Student: The target is the ribosome maturation factor RimP from an Ignavibacteriota bacterium, and the starting binder is a nanobody. Both are numbered sequentially along the chain.
Target sequence: MEKEILKQEIDSIVSQEGFFLIEFILRGDKKQRIIEVYIDGKEAVTSSVCAELSRIIKDKIESEQLIDSNYRLDVSSPGIERPLKFLEQYHKHINRNFEVHYKAGDEKRKIEGKLIRIDGDKLIFEVKPKSAKVPDEYEINFKDINKAKVLISF
Starting nanobody: QVQLVESGGGPVEAGGSLRLSCAASGRTSSIRFMAWFRQAPGKEREFLSVLSFRLGFISIADSVKGRFTMSRDPAKITVYLQMNGLKPEDTAVYYCAAAAAATFRGDAFILLNADWGQGTQVTVSS

The two are predicted to dock like this:
Amino acid sequence: MEKEILKQEIDSIVSQEGFFLIEFILRGDKKQRIIEVYIDGKEAVTSSVCAELSRIIKDKIESEQLIDSNYRLDVSSPGIERPLKFLEQYHKHINRNFEVHYKAGDEKRKIEGKLIRIDGDKLIFEVKPKSAKVPDEYEINFKDINKAKVLISF
Amino acid sequence: QVQLVESGGGPVEAGGSLRLSCAASGRTSSIRFMAWFRQAPGKEREFLSVLSFRLGFISIADSVKGRFTMSRDPAKITVYLQMNGLKPEDTAVYYCAAAAAATFRGDAFILLNADWGQGTQVTVSS
Repeated sequence: MEKEILKQEIDSIVSQEGFFLIEFILRGDKKQRIIEVYIDGKEAVTSSVCAELSRIIKDKIESEQLIDSNYRLDVSSPGIERPLKFLEQYHKHINRNFEVHYKAGDEKRKIEGKLIRIDGDKLIFEVKPKSAKVPDEYEINFKDINKAKVLISF
Repeated sequence: QVQLVESGGGPVEAGGSLRLSCAASGRTSSIRFMAWFRQAPGKEREFLSVLSFRLGFISIADSVKGRFTMSRDPAKITVYLQMNGLKPEDTAVYYCAAAAAATFRGDAFILLNADWGQGTQVTVSS
């Protein structure tokens, strides 16, 4: 109950500031609670954004006494190892290379390609041909993606 | 209530540039976001850019990224839209909006309970 109220308040704050909540973790014991908040958005999550959101969230927690114990609040972006969860996360990664696992009918498939455009719910990836002169384009509906992560490439 | 006044529109030749401005007055202390939108004849209003005063970020729609930039006056509640490389398809009424809260969906930001200006016409001739 306390966890759900806290999560709802944090989600509201993050959302109305133009970002979104990726994950919320409440851990620790009654002497020291640890609140971990992972956020993302259309724009990059800078240390300045994280610092300001931390201040806004702390002000809310304390003004409404959402936690009675000592606590630590950590606000950060997900690491590169975390797959993208929301369609909106893809926009800032246009022209980046991805590893994408998706469904094509009943088949599970995997590609590595560059995200070149987003058309509504459709993600368009360019796969470099091994011997072809023209790159192949793959159109994948977001709903068919099981897992997608940004790759570091040269 | 916030009053918004856009200016800087007008006719321009293709390839040219315009700088739009939007000055806010009234109950401006609650403004956390200001944004630019446009509406071409027969089309829905299109998000172009948003500035967060609290978090300090600026977001520009993919369709105009690289050609349009948004900025603010550090001394006033005034924002600008610098439009370069203008094309006939940029012809539209350009609107300024202000709000205390915003969220985003896809490439666009949605301002919650926004105040809107009357708009300024931009006409790009070929």
What does RimP do, and where does the nanobody sit?

Tutor: RimP helps bacteria mature the small ribosomal subunit. The modelled site mixes chemistries. Glu17, Glu43, Glu52 and Glu88 give it negative charge, Lys42 is positive, and Phe19, Phe20, Val49, Leu53 and Ile56 are greasy. Gly18 and Gly41 lie in loops, and His91 sits at the end of a helix. All three CDRs of the nanobody reach this surface. Everything here is computed: a model predicts each structure, and its score for the interface, not a laboratory assay, decides whether a change counts as better or worse.

Student: The first candidate pairs Arg54→Lys in CDR2 with Phe104→Trp in CDR3. Arg54 bridges to the target's Glu17 and packs against Glu52 and Ile56; Phe104 packs against Gly18, Phe20, Lys42 and Glu88. Should I prioritize this pair when choosing which binders to make?

Tutor: No, deprioritize it; predicted binding falls, and the starting design remains the baseline. Trp104 keeps the old packing and adds a hydrogen bond to Gly18's backbone, while Lys54 now bridges to Glu52 instead of Glu17. However, binder residues Ile60 and Asp107 each lose a polar contact with Lys42. Those losses may outweigh the gain, but the pair can't be separated.

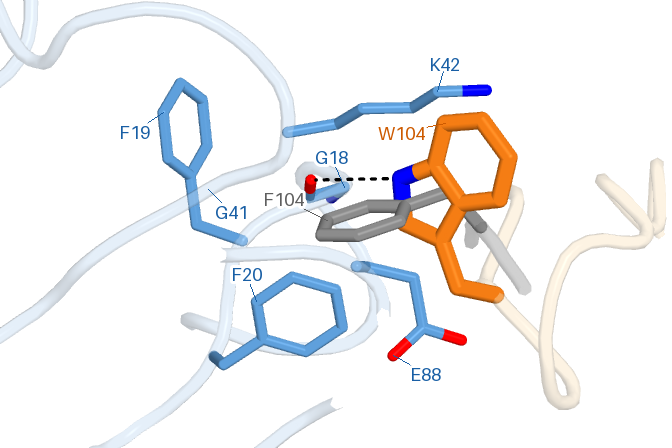
Phe104→Trp, with the old side chain gray, the new one orange and target residues including Phe20, Lys42 and Glu88 blue. These views use one predicted model apiece and draw its polar contacts as dashes; the discussion ignores those that don't recur across predictions.

Student: Take Phe104→Lys alone, at that same CDR3 position against Phe20, Lys42 and Glu88. Does the variant gain or lose affinity for the target?

Tutor: It loses affinity by a wide margin, according to the prediction, so the baseline stands. The model no longer places the binder with confidence, which leaves no new contacts to read. A likely reason is that lysine brings a positive charge up to the target's own Lys42.

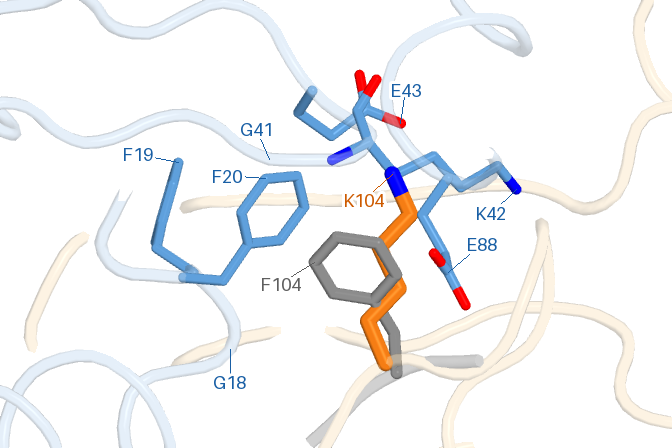
Phe104→Lys laid onto the earlier design's pose, near Phe20, Lys42 and Glu88.

Student: Now Ile58→Thr in CDR2. Ile58 only grazes the target's Glu43. If this change were made, would binding suffer?

Tutor: No, binding is predicted to improve, and Thr58 joins the baseline. The new side chain grazes Glu43 just as the old one did, and Asp107 even loses its packing against His91. The contacts don't explain the gain.

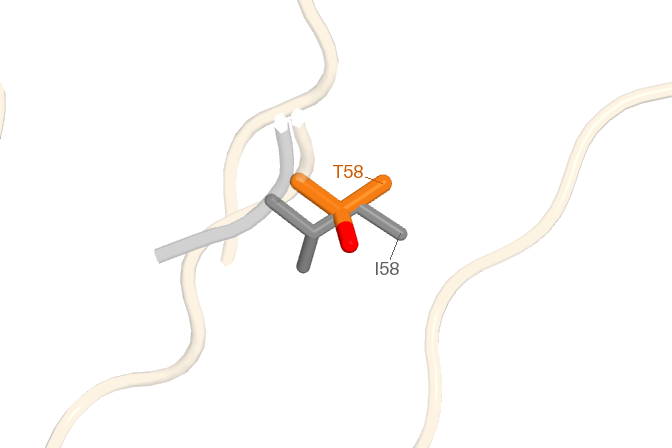
Ile58→Thr, where no target residue is close enough to be drawn.

Student: The next candidate combines Phe104→Tyr with Leu112→Glu, both in CDR3. In the current baseline Phe104 packs against Phe20, Lys42 and Glu88, while Leu112 just brushes Gln16. Would this variant bind weaker than the baseline, or stronger?

Tutor: Stronger, most likely, as the model sees it; both changes carry forward. Tyr104 keeps the same three neighbors, and Glu112 has no steady contact. Elsewhere, Phe57 now packs against Glu43 and Gly106's backbone hydrogen-bonds to His91. Those additions may account for the gain, but neither change can claim it alone.

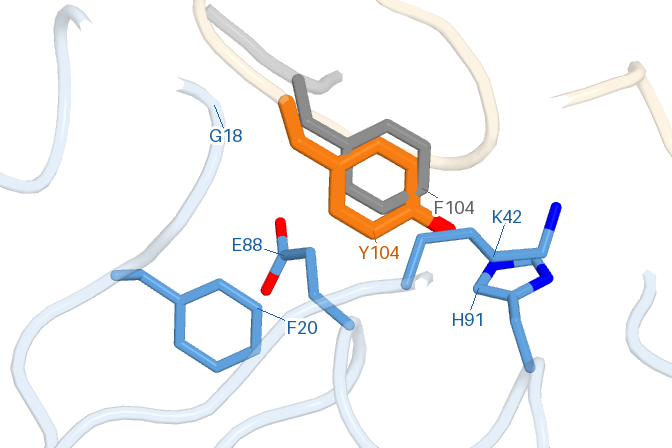
Phe104→Tyr, near Phe20, Lys42, Glu88 and His91.

Student: Consider Phe33→Leu in CDR1 together with Gly106→Arg in CDR3. Phe33 packs against Glu17, and Gly106 uses its backbone to hydrogen-bond with Glu88 and His91. Up, down or flat?

Tutor: Down, and steeply, in the prediction; neither change is kept. No trustworthy pose remains. One change removes an aromatic ring and the other puts a long, charged side chain where glycine had none. Either could be responsible.

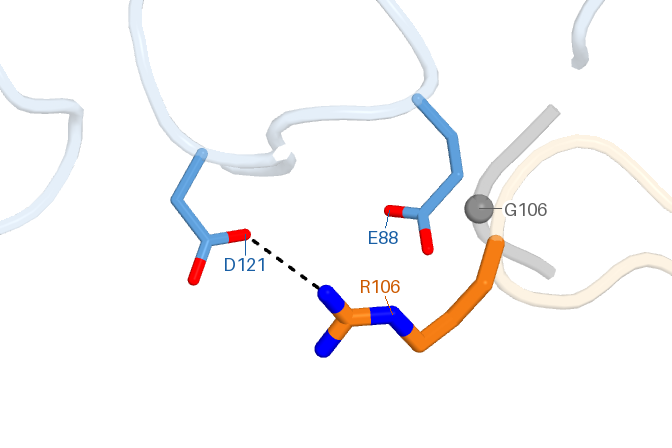
Gly106→Arg, with the target's Glu88 and Asp121.

Student: What about Tyr104→Lys by itself? Tyr104 packs against Phe20, Lys42 and Glu88. Should I prioritize it?

Tutor: No, deprioritize it; predicted binding falls sharply and the baseline keeps Tyr104. The model can't settle on a pose. As with the earlier lysine here, repulsion from the target's Lys42 is the plausible cause.

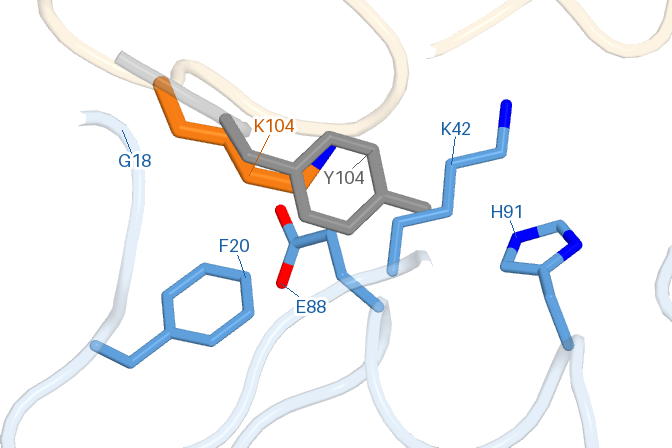
Tyr104→Lys, near Phe20, Lys42, Glu88 and His91.

Student: This candidate makes four changes: Ser29→Asp in CDR1, and Thr103→Arg, Tyr104→Asp and Phe109→Tyr in CDR3. Ser29 has no steady contact, Thr103 skims Ser15 and Gln16, Tyr104 packs against Phe20, Lys42 and Glu88, and Phe109 packs against Gly18 and Lys42. Does the variant gain or lose affinity?

Tutor: It gains affinity, by prediction, and all four changes enter the baseline. Arg103 now packs against Ser15. Asp104 packs against Gly18, Phe20 and Lys42 and hydrogen-bonds to Lys42's backbone. Tyr109 keeps its predecessor's contacts, and Asp29 still touches nothing steadily. Asp104's negative charge beside Lys42 may help, but the four arrived together, so the credit stays shared.

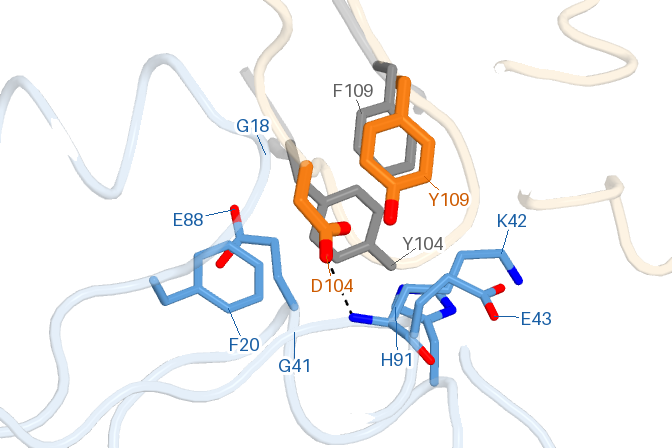
Tyr104→Asp and Phe109→Tyr, near Gly18, Phe20, Lys42 and Glu43.

Student: Next is Leu55→Asn in CDR2. Leu55 packs against Glu17, Phe19, Glu52 and Leu53. If it were made, would binding suffer?

Tutor: Yes, binding is predicted to suffer badly, so Leu55 stays. The pose is no longer reliable. Asparagine is polar, and it probably makes a poor partner for Phe19 and Leu53.

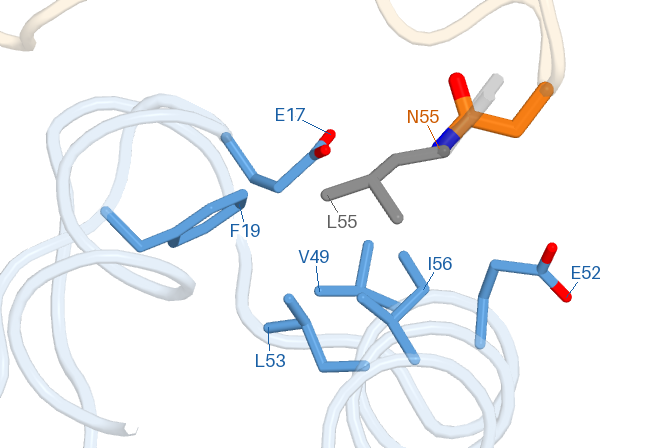
Leu55→Asn laid onto the earlier design's pose, near Glu17, Phe19, Glu52 and Leu53.

Student: Now Arg54→Gln in CDR2 with Tyr109→Ser in CDR3. Arg54 bridges to Glu17 and packs against Ile56; Tyr109 packs against Gly18 and Lys42. Weaker than the baseline, or stronger?

Tutor: Much weaker, most likely, on the model's reckoning, and the baseline is unchanged. The binder has no dependable placement. Glutamine gives up the charge facing Glu17 and serine gives up an aromatic ring, so either loss might matter. This candidate can't say which.

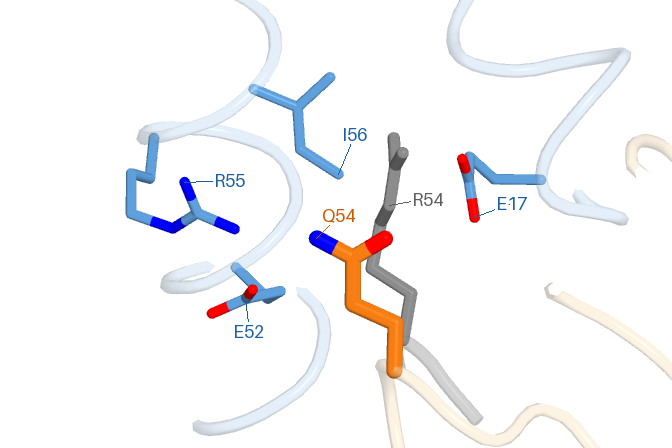
Arg54→Gln laid onto the earlier design's pose, near Glu17, Glu52 and Ile56.

Student: Asp104→Leu, alone. Asp104 packs against Gly18, Phe20 and Lys42 and hydrogen-bonds to Lys42's backbone. Up, down or flat?

Tutor: Flat: predicted binding is about the same, and the baseline keeps Asp104. Leu104 packs against Phe20, Gly41, Lys42 and Glu88. The backbones of Ile60, Gly106 and Asp107 gain hydrogen bonds to the target, while Phe33 lets go of Gln16 and Asp107 of His91. Gains and losses may roughly cancel, which suggests that a negative charge isn't essential at 104.

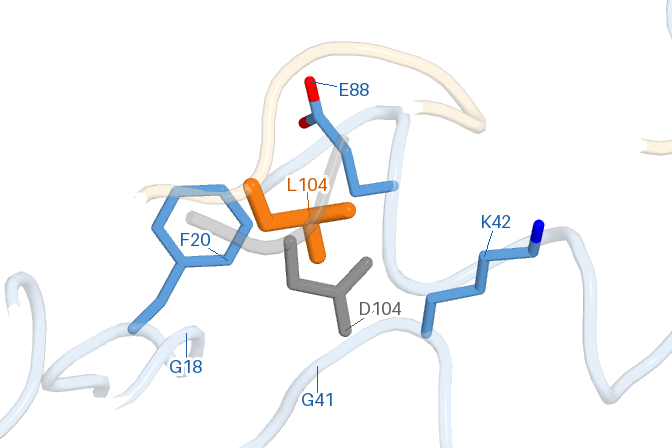
Asp104→Leu, near Gly18, Phe20, Gly41, Lys42 and Glu88.

Student: Back to CDR2 for Leu55→Val, where leucine packs against Glu17, Phe19, Glu52 and Leu53. Should I prioritize it?

Tutor: No, deprioritize it; predicted binding drops heavily, and leucine is retained. Again the model offers no firm pose. Valine is greasy too but smaller, so it probably fills this spot less well.

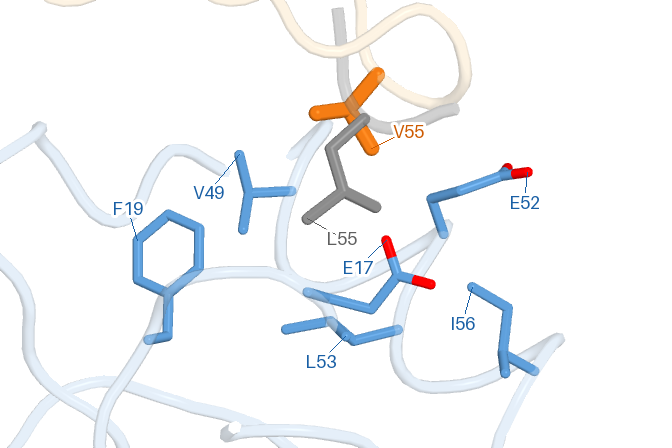
Leu55→Val laid onto the earlier design's pose, near Glu17, Phe19, Glu52 and Leu53.

Student: Another four-part candidate: Phe33→Tyr in CDR1, with Ala101→Asn, Arg103→Gln and Asp104→Thr in CDR3. Phe33 packs against Gln16 and Glu17, Ala101 against Gln16 and Arg103 against Ser15; Asp104 covers Gly18, Phe20 and Lys42. Is affinity gained or lost?

Tutor: Lost, and by a lot, in the prediction; none of the four is adopted. There is no credible pose to examine. Four contact residues change at once, so the contacts can't show which one does the damage.

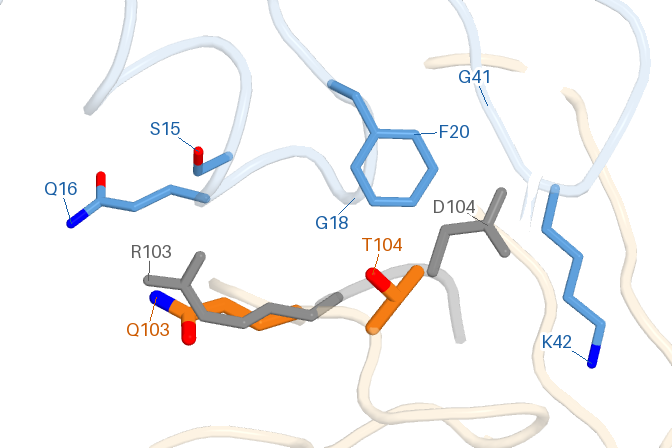
Asp104→Thr and Arg103→Gln, near Ser15, Gln16, Phe20 and Lys42.

Student: Phe33→Tyr returns, this time with Asp107→Gln in CDR3. Phe33 packs against Gln16 and Glu17, and Asp107 against His91. Would binding suffer?

Tutor: Yes, the model expects it to suffer severely, and the baseline holds. Tyr33 does form a hydrogen bond to Glu17, but the whole pose shifts, Gln107 finds no steady partner and Arg54 loses its salt bridge with Glu17. One new hydrogen bond probably doesn't repay those losses. The two changes remain entangled.

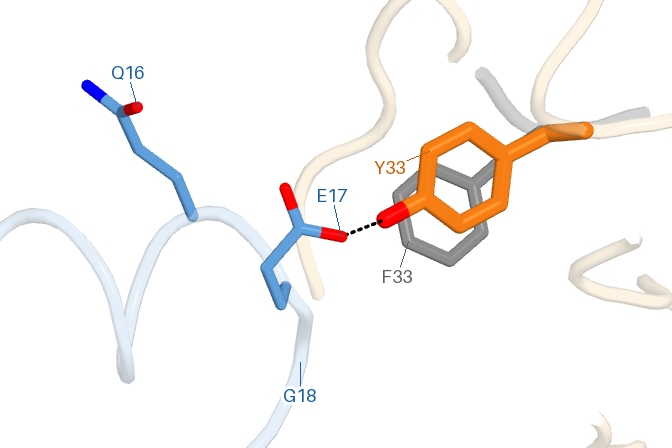
Phe33→Tyr, near Gln16, Glu17 and Gly18.

Student: Tyr109→Gly in CDR3, on its own. Tyr109 packs against Gly18 and Lys42. Weaker or stronger than the baseline?

Tutor: Far weaker, most likely, by the model's estimate; Tyr109 stays. The binder's placement becomes uncertain. Glycine has no side chain to replace the ring's packing, which is the probable reason.

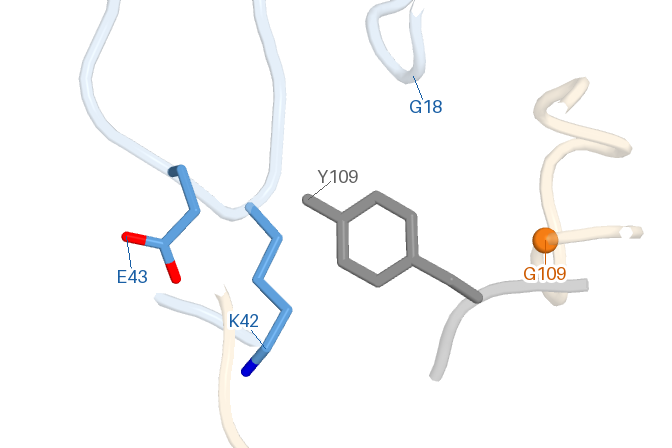
Tyr109→Gly laid onto the earlier design's pose, near Gly18, Lys42 and Glu43.

Student: This one joins Leu55→Trp in CDR2 to Asp107→Ser, Tyr109→Trp and Glu112→Ser in CDR3. Leu55 packs against Glu17, Phe19, Glu52 and Leu53, Asp107 against His91, and Tyr109 against Gly18 and Lys42; Glu112 merely brushes Gln16. Up, down or flat?

Tutor: Down, a long way, in the prediction, and the baseline is untouched. The model gives no secure pose. Tryptophan is much larger than leucine and may not fit at 55, but with four changes that is only one possibility.

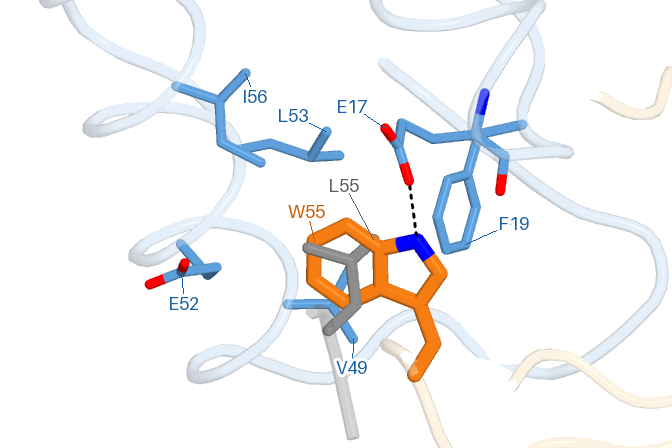
Leu55→Trp, near Glu17, Phe19, Val49, Glu52 and Leu53.

Student: Ser59→Tyr in CDR2. Ser59 hydrogen-bonds to Glu43 and packs against it. Should I prioritize this change?

Tutor: No, deprioritize it; predicted binding falls a great deal, and Ser59 remains. Tyr59 packs against Lys42 and Glu43 but loses the hydrogen bond. Asp104 gains a salt bridge with Lys42, yet Arg54 swaps Glu17 for Glu52, Phe33 leaves Gln16 and Phe57 leaves Glu43. The bulkier side chain probably disturbs its surroundings.

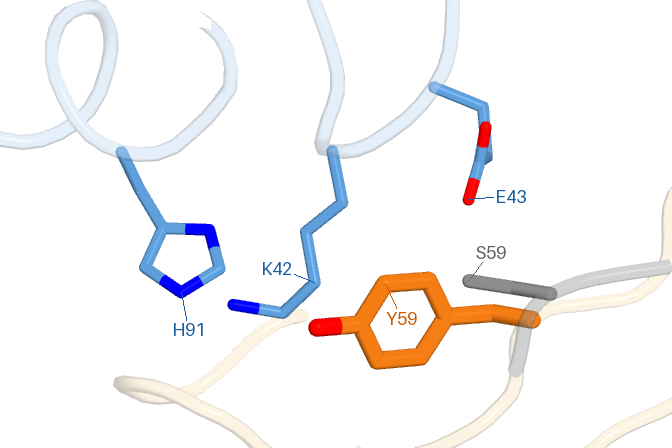
Ser59→Tyr, near Lys42, Glu43 and His91.

Student: Gly106→Tyr in CDR3, by itself. Gly106 lies lightly against Phe20, Lys42, Glu88 and His91. Does the variant gain or lose affinity?

Tutor: It loses a large amount, by prediction, so glycine is kept. Tyr106 packs against Gly18 and Lys42, but Phe33 gives up Gln16 and Asp62 gives up its salt bridge with Lys42. A big side chain in glycine's place probably pushes other contacts aside.

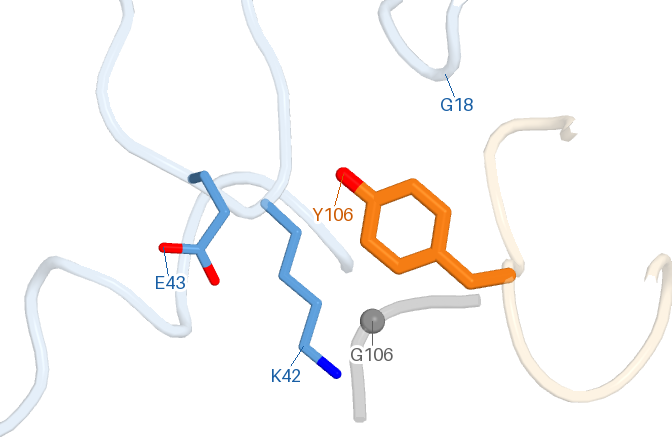
Gly106→Tyr, with the old binder laid onto the new pose, near Gly18, Lys42 and Glu43.

Student: And Tyr109→Glu, where tyrosine packs against Gly18 and Lys42? Would binding suffer?

Tutor: Yes, severely, the model predicts, and Tyr109 is retained. No pose earns confidence. Glutamate's charge might have been expected to suit Lys42, but it evidently doesn't make up for the lost aromatic ring.

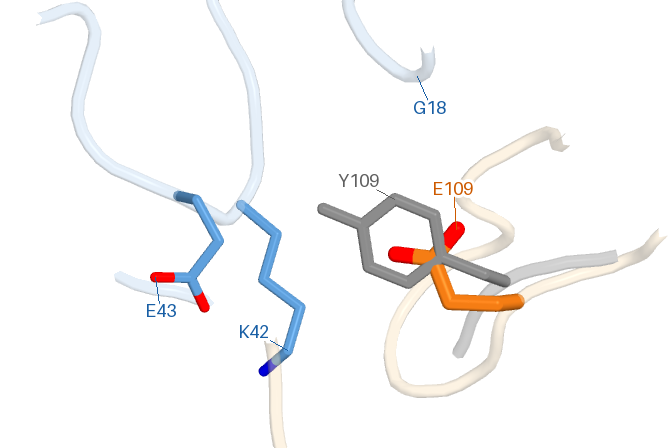
Tyr109→Glu laid onto the earlier design's pose, near Gly18, Lys42 and Glu43.

Student: Which design comes out best overall?

Tutor: The one carrying Asp29, Thr58, Arg103, Asp104, Tyr109 and Glu112. Its predicted binding is far better than the starting design's, and its modelled interface is confident.
Best design: QVQLVESGGGPVEAGGSLRLSCAASGRTDSIRFMAWFRQAPGKEREFLSVLSFRLGFTSIADSVKGRFTMSRDPAKITVYLQMNGLKPEDTAVYYCAAAAAARDRGDAYILENADWGQGTQVTVSS

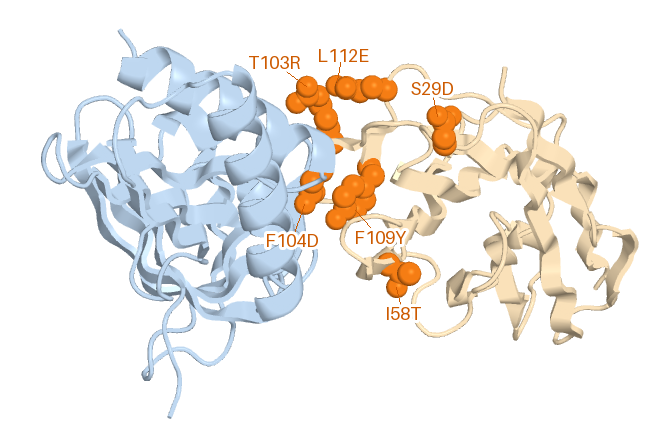
The whole final complex, target pale blue and binder pale orange, with the side chains that differ from the start as orange spheres.

Student: So what does this target want from a binder?

Tutor: The predictions favor leucine at 55, against Phe19 and Leu53: asparagine and valine each fail there alone, and tryptophan fails in a group. They favor an aromatic side chain at 109, beside Gly18 and Lys42. Glycine and glutamate fail there singly, and tryptophan fell only in company, so it isn't settled.

Small residues suit two places: serine at 59, next to Glu43, and glycine at 106. Tyrosine is costly at either. Position 104 is more forgiving, since aspartate and leucine score about alike and tyrosine served an earlier baseline. Lysine there, facing Lys42, is the thing to avoid.

Other lessons are looser. Keeping Phe33 near Gln16 and Glu17, and Arg54 opposite Glu17, looks sensible, but their replacements were only tried alongside other changes. The same holds for Asp107 near His91. Arg103, Asp29 and Glu112 came in with groups that improved the prediction, so their separate worth is unknown. Thr58 helped alone, for reasons the contacts don't reveal.